# Fitting a nanobody to a RelE/ParE family toxin

How does a binder meet a surface where charged and greasy side chains lie side by side? Covering hydrocarbon releases ordered water, but covering a charge is costly unless a polar partner replaces the water it loses. This largely helical site on a type II toxin-antitoxin system RelE/ParE family toxin from Actinomycetes poses both problems.

Target sequence: MSDSLWPVRLSPKALAVLDVLPEHAREMLRDVMDIAGRDPWSFPPFDSRDPDGEDVRAAAVGHLTAVYWINRPAGRLYVIDVIWLG

Starting nanobody: QVQLQESGGGLVQPGGSLRLSCAASGFTFSKHRMYWVRQAPEKGLEWVSTIRADGSTTYYKDSVKGRFTVSRDNAKNTLYLQMNSLKPEDAAQYYCATAKEEDSNDEYRGQGTQVTVSS

Predicted complex (target, then binder):
């Protein structure tokens, strides 16, 4: 139904990582969050064993992982953490 | 005036292949990230694949990795999706799409092309 992206908010922890990412990693983050905004459940659950974890997803590409929460009441994605392993 | 026109859909047997095309006009194709989405009956739109404007980086939904390949020819303003090892669950109307503006919450999307997989 909706043709719109889900808006994305970053946690303070994720923002701190963003400030030090190299440009190619920032581009990867932008790419995966665009994908997640169009289809929030397109990436696998962060912890598949967590019965309440269906709405916490891990978008991994190369050495970058964005962990995000699908905040259904707010209609937003909340990036909990960004992990960059160089 | 933006137009996206998908083609190349059809009926194939499980394990078969199809190549979808998306002809683009009315915008500067080479500056836009493109993506494929699909919709099966009684389901919402599902993201399938994304490709950067210059073609340097591609992304795939896990269930199609290794079977589907997205590509683009910026000289011909055309986006492609090569689909191999097709499964019944891949049957859907396939659409190419792009955001209306950079970081826009809205998108342009074509009319779609139907992919049917049956034995």

Every verdict on binding here comes from evaluating a predicted structure, so neither structures nor outcomes are measured. Numbering is sequential along each chain and follows no antibody scheme. Each variant is made from, and compared with, the running best, initially the starting nanobody.

## The CDR3 loop at Glu102

What does p.Glu102Tyr, an aromatic ring for an acid in CDR3, do?

Prediction: Binding is expected to weaken. Glu102 lies against target Arg30 and forms a salt bridge with it. Losing that charge pair is a plausible cause, although the tyrosine variant cannot be placed reliably.

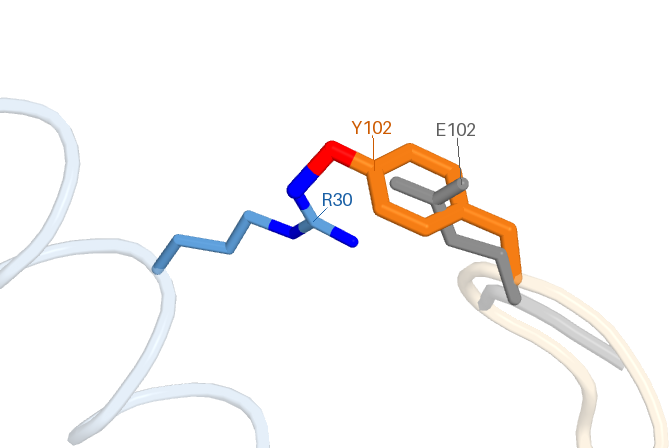
The p.Glu102Tyr mutation beside target Arg30, with the old side chain gray, the new one orange and the target blue. The close-ups each come from a single predicted structure, whose polar contacts are dashed; some don't hold up in repeat predictions, and the text doesn't count them.

## CDR2 and the target helix

What follows from p.Thr57Val with p.Tyr59Leu, both in CDR2?

Prediction: Computed affinity falls sharply. Thr57 has no consistent partner, whereas Tyr59 hydrogen-bonds to target Asp31 and rests against it, Val32, Ile35 and Val61. That makes the tyrosine the likelier loss, but the mutations come together and their geometry is uncertain.

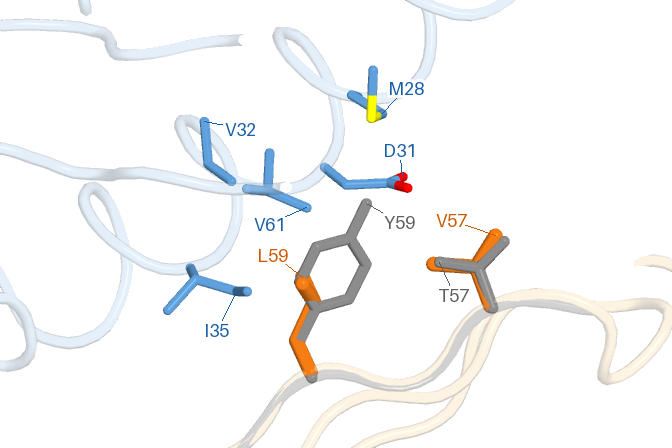
The p.Thr57Val and p.Tyr59Leu mutations overlaid on the earlier pose, near target Asp31, Val32, Ile35 and Val61.

How does a positive charge, p.Tyr59Lys, fare?

Prediction: The calculation strongly disfavors it. Lysine could in principle pair with target Asp31, but no dependable arrangement emerges. A flexible, charged chain probably covers the neighboring hydrophobic residues poorly.

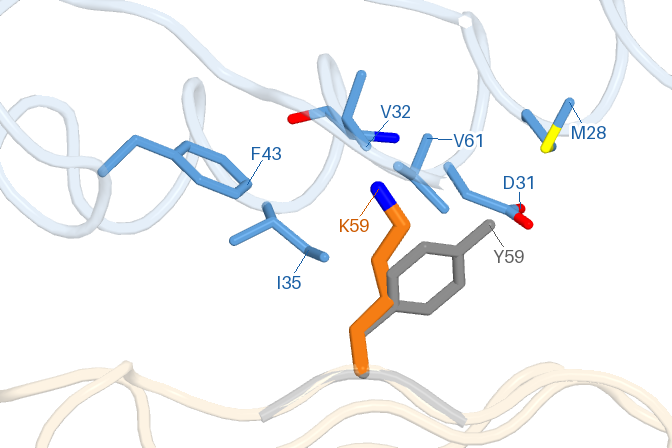
The p.Tyr59Lys mutation on the earlier pose, with target Asp31, Ile35 and Phe43.

And a branched hydrocarbon, p.Tyr59Ile?

Prediction: This is predicted to weaken binding greatly. Its contacts are unresolved, but isoleucine has neither a flat ring nor a hydroxyl for target Asp31, suggesting that hydrophobicity alone is insufficient.

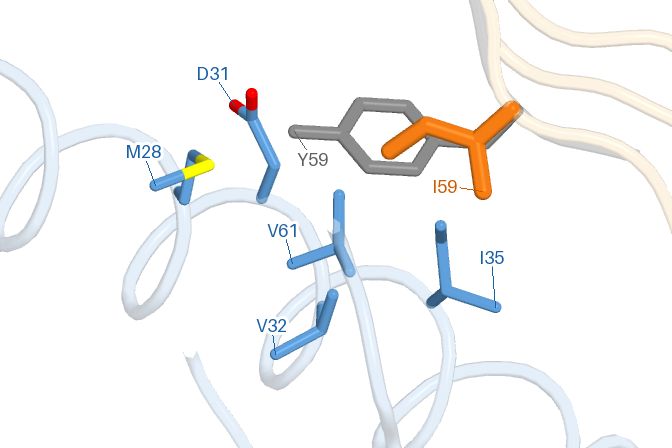
The p.Tyr59Ile mutation on the earlier pose, with target Asp31, Val32 and Ile35.

What about a larger ring, p.Tyr59Trp, together with p.Asp106Tyr in CDR3?

Prediction: The pair is disfavored, though less severely than the preceding position 59 variants. Replacing Asp106 removes a negative charge near target Asp3, while tryptophan keeps aromatic character but loses the hydroxyl. Either the charge relief or the ring might soften the loss; the complex is too uncertain to say. The starting nanobody remains the running best.

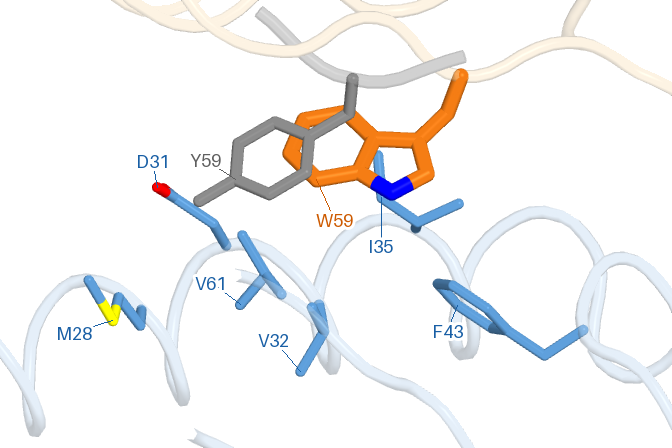
The p.Tyr59Trp mutation among target Asp31, Ile35, Phe43 and Val61.

## CDR1 and CDR3 around target Arg38

What happens when CDR1 takes p.Arg33Lys and p.Tyr35Trp?

Prediction: Computed affinity rises greatly, and this variant becomes the running best. Lys33 keeps arginine's salt bridges to target Asp31 and Asp34, with less packing. Trp35 gives up tyrosine's hydrogen bond to target Arg38 but still lies against it, and a broad indole may suit that flat cation better. Elsewhere, binder Asp62 gains contact with target Pro44, and binder Arg52 stops packing against target Asp31. This comparison alone cannot divide the credit.

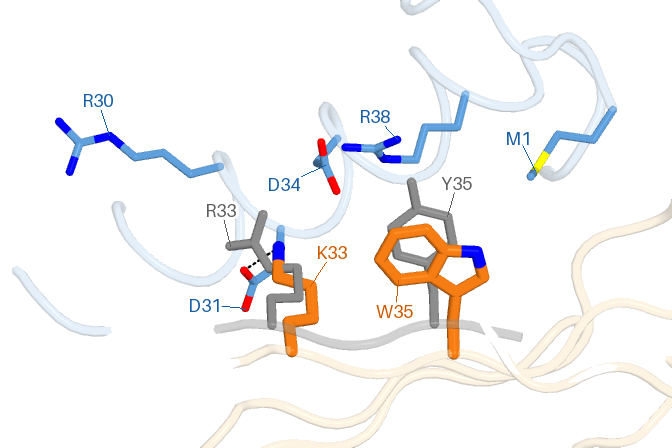
The p.Arg33Lys and p.Tyr35Trp mutations with target Asp31, Asp34 and Arg38.

How does p.Glu107Phe in CDR3 compare?

Prediction: It is predicted to strengthen binding and is carried forward. Glu107 forms a salt bridge with target Arg38 in the starting design, but in the running best it only grazes that residue and Met1. Phenylalanine packs against both, apparently putting an underused position to work. Binder Trp35 also gains contact with target Asp34 and Ile35, and the backbone of binder Glu102 hydrogen-bonds to target Arg38.

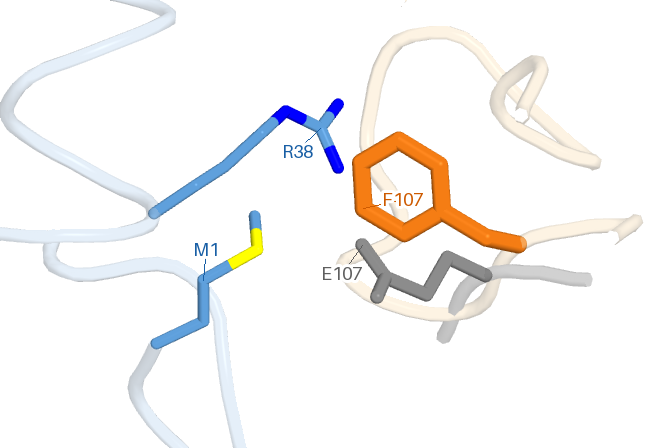
The p.Glu107Phe mutation with target Met1 and Arg38.

What does a ring two positions earlier, p.Asn105Tyr, bring?

Prediction: Modelled affinity drops steeply. Asn105 hydrogen-bonds to target Ser2, including its backbone, and to Arg38, while packing against Ser4, Leu5 and Arg38. Tyrosine retains only the Ser4 and Leu5 packing, so the lost polar network probably explains the fall.

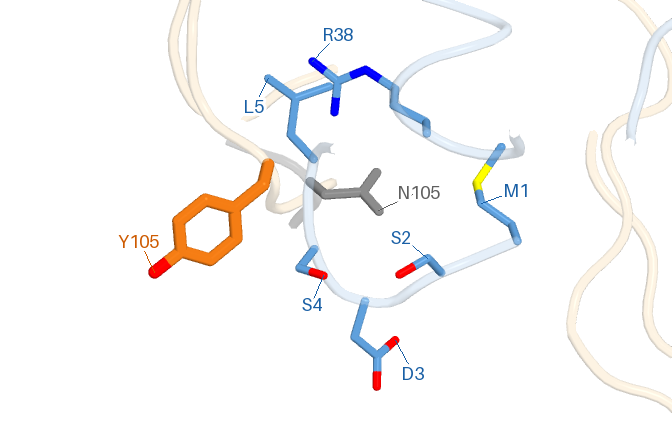
The p.Asn105Tyr mutation with target Ser2, Ser4, Leu5 and Arg38.

## Charged and polar positions across the loops

Suppose CDR2 takes p.Arg52Thr and CDR3 takes p.Asp106Ser?

Prediction: The calculation heavily disfavors the pair. Arg52 forms salt bridges with target Glu27 and Asp31, which short, neutral threonine cannot reproduce. Asp106 has no stable contact, so suspicion falls on position 52, though there is no trustworthy model of the new interface.

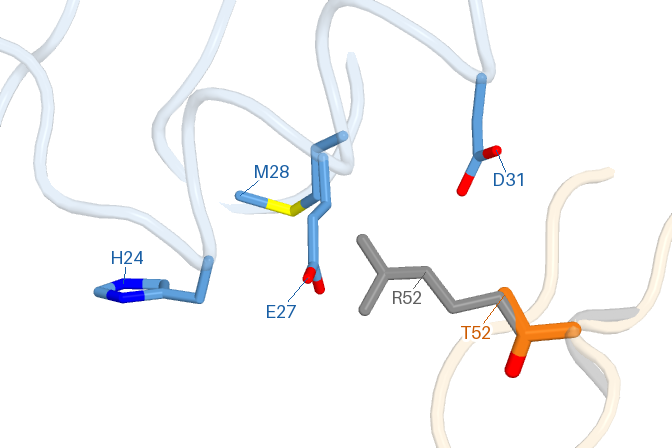
The p.Arg52Thr mutation on the earlier pose, near target Glu27 and Asp31.

What comes of p.Lys33His in CDR1 with p.Ala99Glu in CDR3?

Prediction: Binding is expected to weaken substantially. Histidine, shorter and mostly neutral, is unlikely to preserve lysine's bridges to target Asp31 and Asp34. Ala99 just brushes target Arg38, and whether glutamate reaches it is unknown because the variant has no clear placement. Either mutation could contribute.

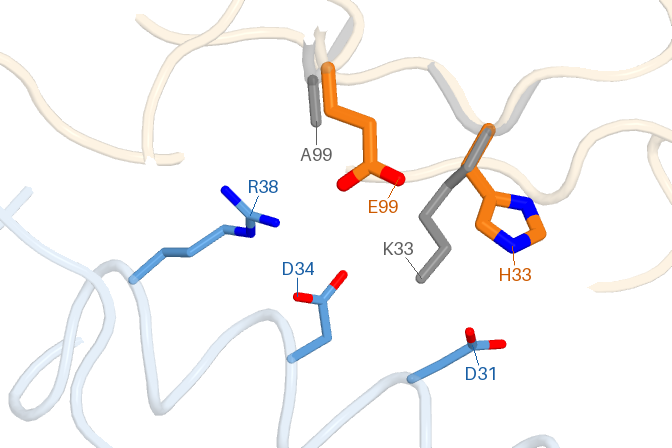
The p.Lys33His and p.Ala99Glu mutations on the earlier pose, with target Asp31, Asp34 and Arg38.

How does CDR3 respond to p.Asn105Phe?

Prediction: Computed affinity falls a long way. The new contacts are uncertain, but a phenyl ring cannot supply asparagine's hydrogen bonds to target Ser2 and Arg38.

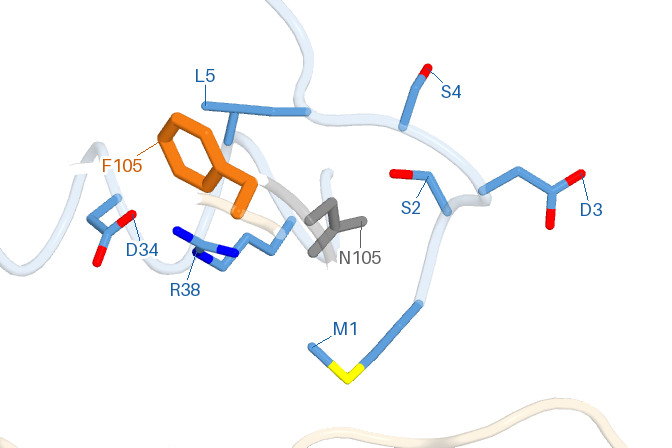
The p.Asn105Phe mutation on the earlier pose, with target Ser2, Leu5 and Arg38.

What if CDR2 gains an acid through p.Tyr59Asp?

Prediction: It is strongly disfavored by the calculation. No convincing complex results; aspartate would presumably repel target Asp31 and leave Val32, Ile35 and Val61 less covered.

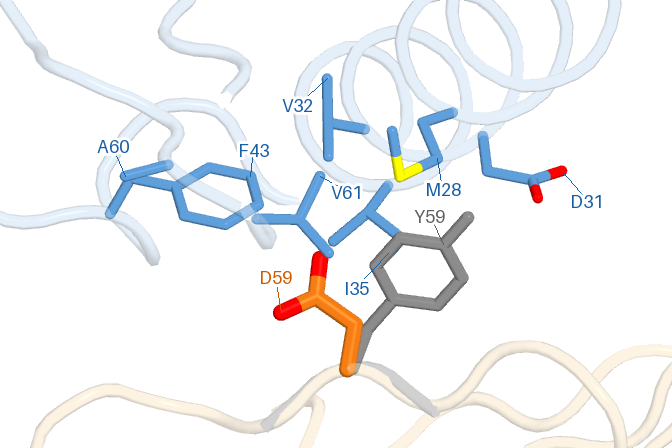
The p.Tyr59Asp mutation on the earlier pose, with target Asp31, Val32, Ile35 and Val61.

Where does p.Lys33Val with p.Tyr59His lead?

Prediction: The pair is predicted to weaken binding severely. Valine cannot form salt bridges with target Asp31 and Asp34, and histidine's smaller ring may not span tyrosine's contacts. With two mutations and an unsettled geometry, their shares remain unknown.

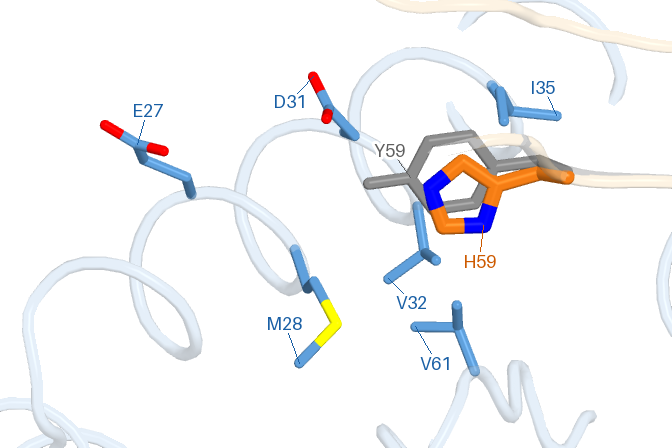
The p.Tyr59His mutation on the earlier pose, near target Asp31, Ile35 and Val61.

And p.Arg52Pro with p.Tyr59Lys, both in CDR2?

Prediction: Modelled affinity plunges. Lysine at 59 is already strongly disfavored alone in the starting design. Proline additionally removes the charge that pairs with target Glu27 and Asp31 and might distort the loop, though no reliable structure shows this.

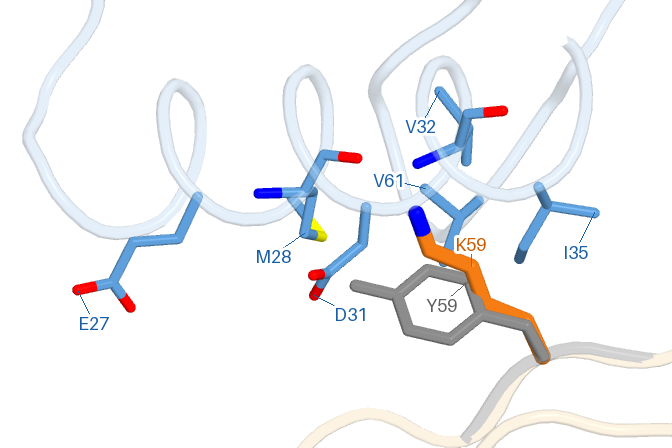
The p.Tyr59Lys mutation on the earlier pose, with target Glu27, Asp31 and Ile35.

## The target's N-terminus and the adjoining helix

What do p.Asp103Ile and p.Asn105Thr do in CDR3?

Prediction: The calculation disfavors them. Ile103 packs against target Leu5, which aspartate only skims, but Thr105 loses asparagine's hydrogen bonds and hardly reaches target Asp3 and Leu5. Binder Trp35 gains contact with target Met1, while binder Glu102 trades its backbone bond to target Arg38 for a salt bridge with Arg30. The gains seem not to repay the lost hydrogen bonds.

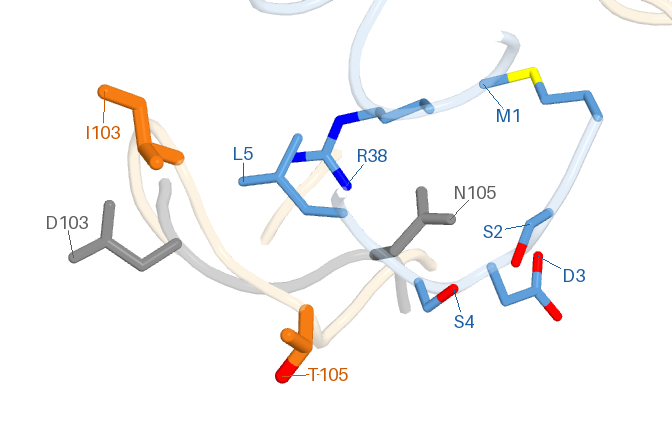
The p.Asp103Ile and p.Asn105Thr mutations with target Ser2, Asp3, Leu5 and Arg38.

What happens if p.Trp35Tyr restores the original ring in CDR1?

Prediction: Computed affinity falls. Tyrosine hydrogen-bonds to target Asp34 and still lies against Arg38, but lacks tryptophan's packing with Asp34 and Ile35. This isolates a benefit of Trp35 in the present background, probably from its broader surface.

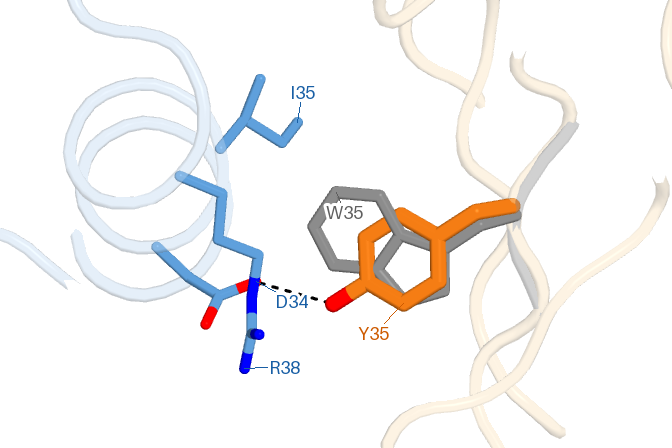
The p.Trp35Tyr mutation with target Asp34, Ile35 and Arg38.

## The whole interface

The best design overall carries p.Arg33Lys, p.Tyr35Trp and p.Glu107Phe. Its predicted binding is far stronger than the starting nanobody's, with moderate confidence in the modelled interface.

Final sequence: QVQLQESGGGLVQPGGSLRLSCAASGFTFSKHKMWWVRQAPEKGLEWVSTIRADGSTTYYKDSVKGRFTVSRDNAKNTLYLQMNSLKPEDAAQYYCATAKEEDSNDFYRGQGTQVTVSS

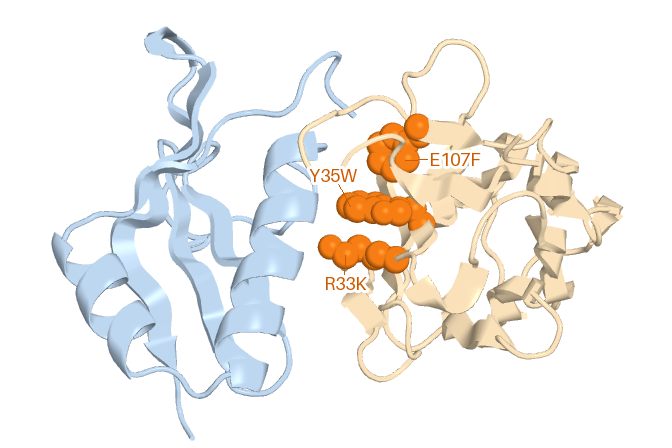
The final complex, with the target pale blue, the binder pale orange and the mutated side chains as orange spheres.

What, then, does this target want? The predictions favor long, positive side chains at binder positions 33 and 52, facing target Glu27, Asp31 and Asp34, although neither position is varied alone. They favor tyrosine at 59, combining a hydrogen bond with hydrophobic cover, and compact, polar asparagine at 105, linking target Ser2 and Arg38. Around that arginine they favor the aromatic faces of binder Trp35 and Phe107. The unvaried framework also takes part, with Trp47 against target Ile35, Asp39, Ser42 and Phe43, and Val37 and Leu45 against target Met1.

The calculations argue against aliphatic or charged replacements at binder position 59, bulky rings at 105, tyrosine at 102, and combinations that remove the positive charge at 33 or 52.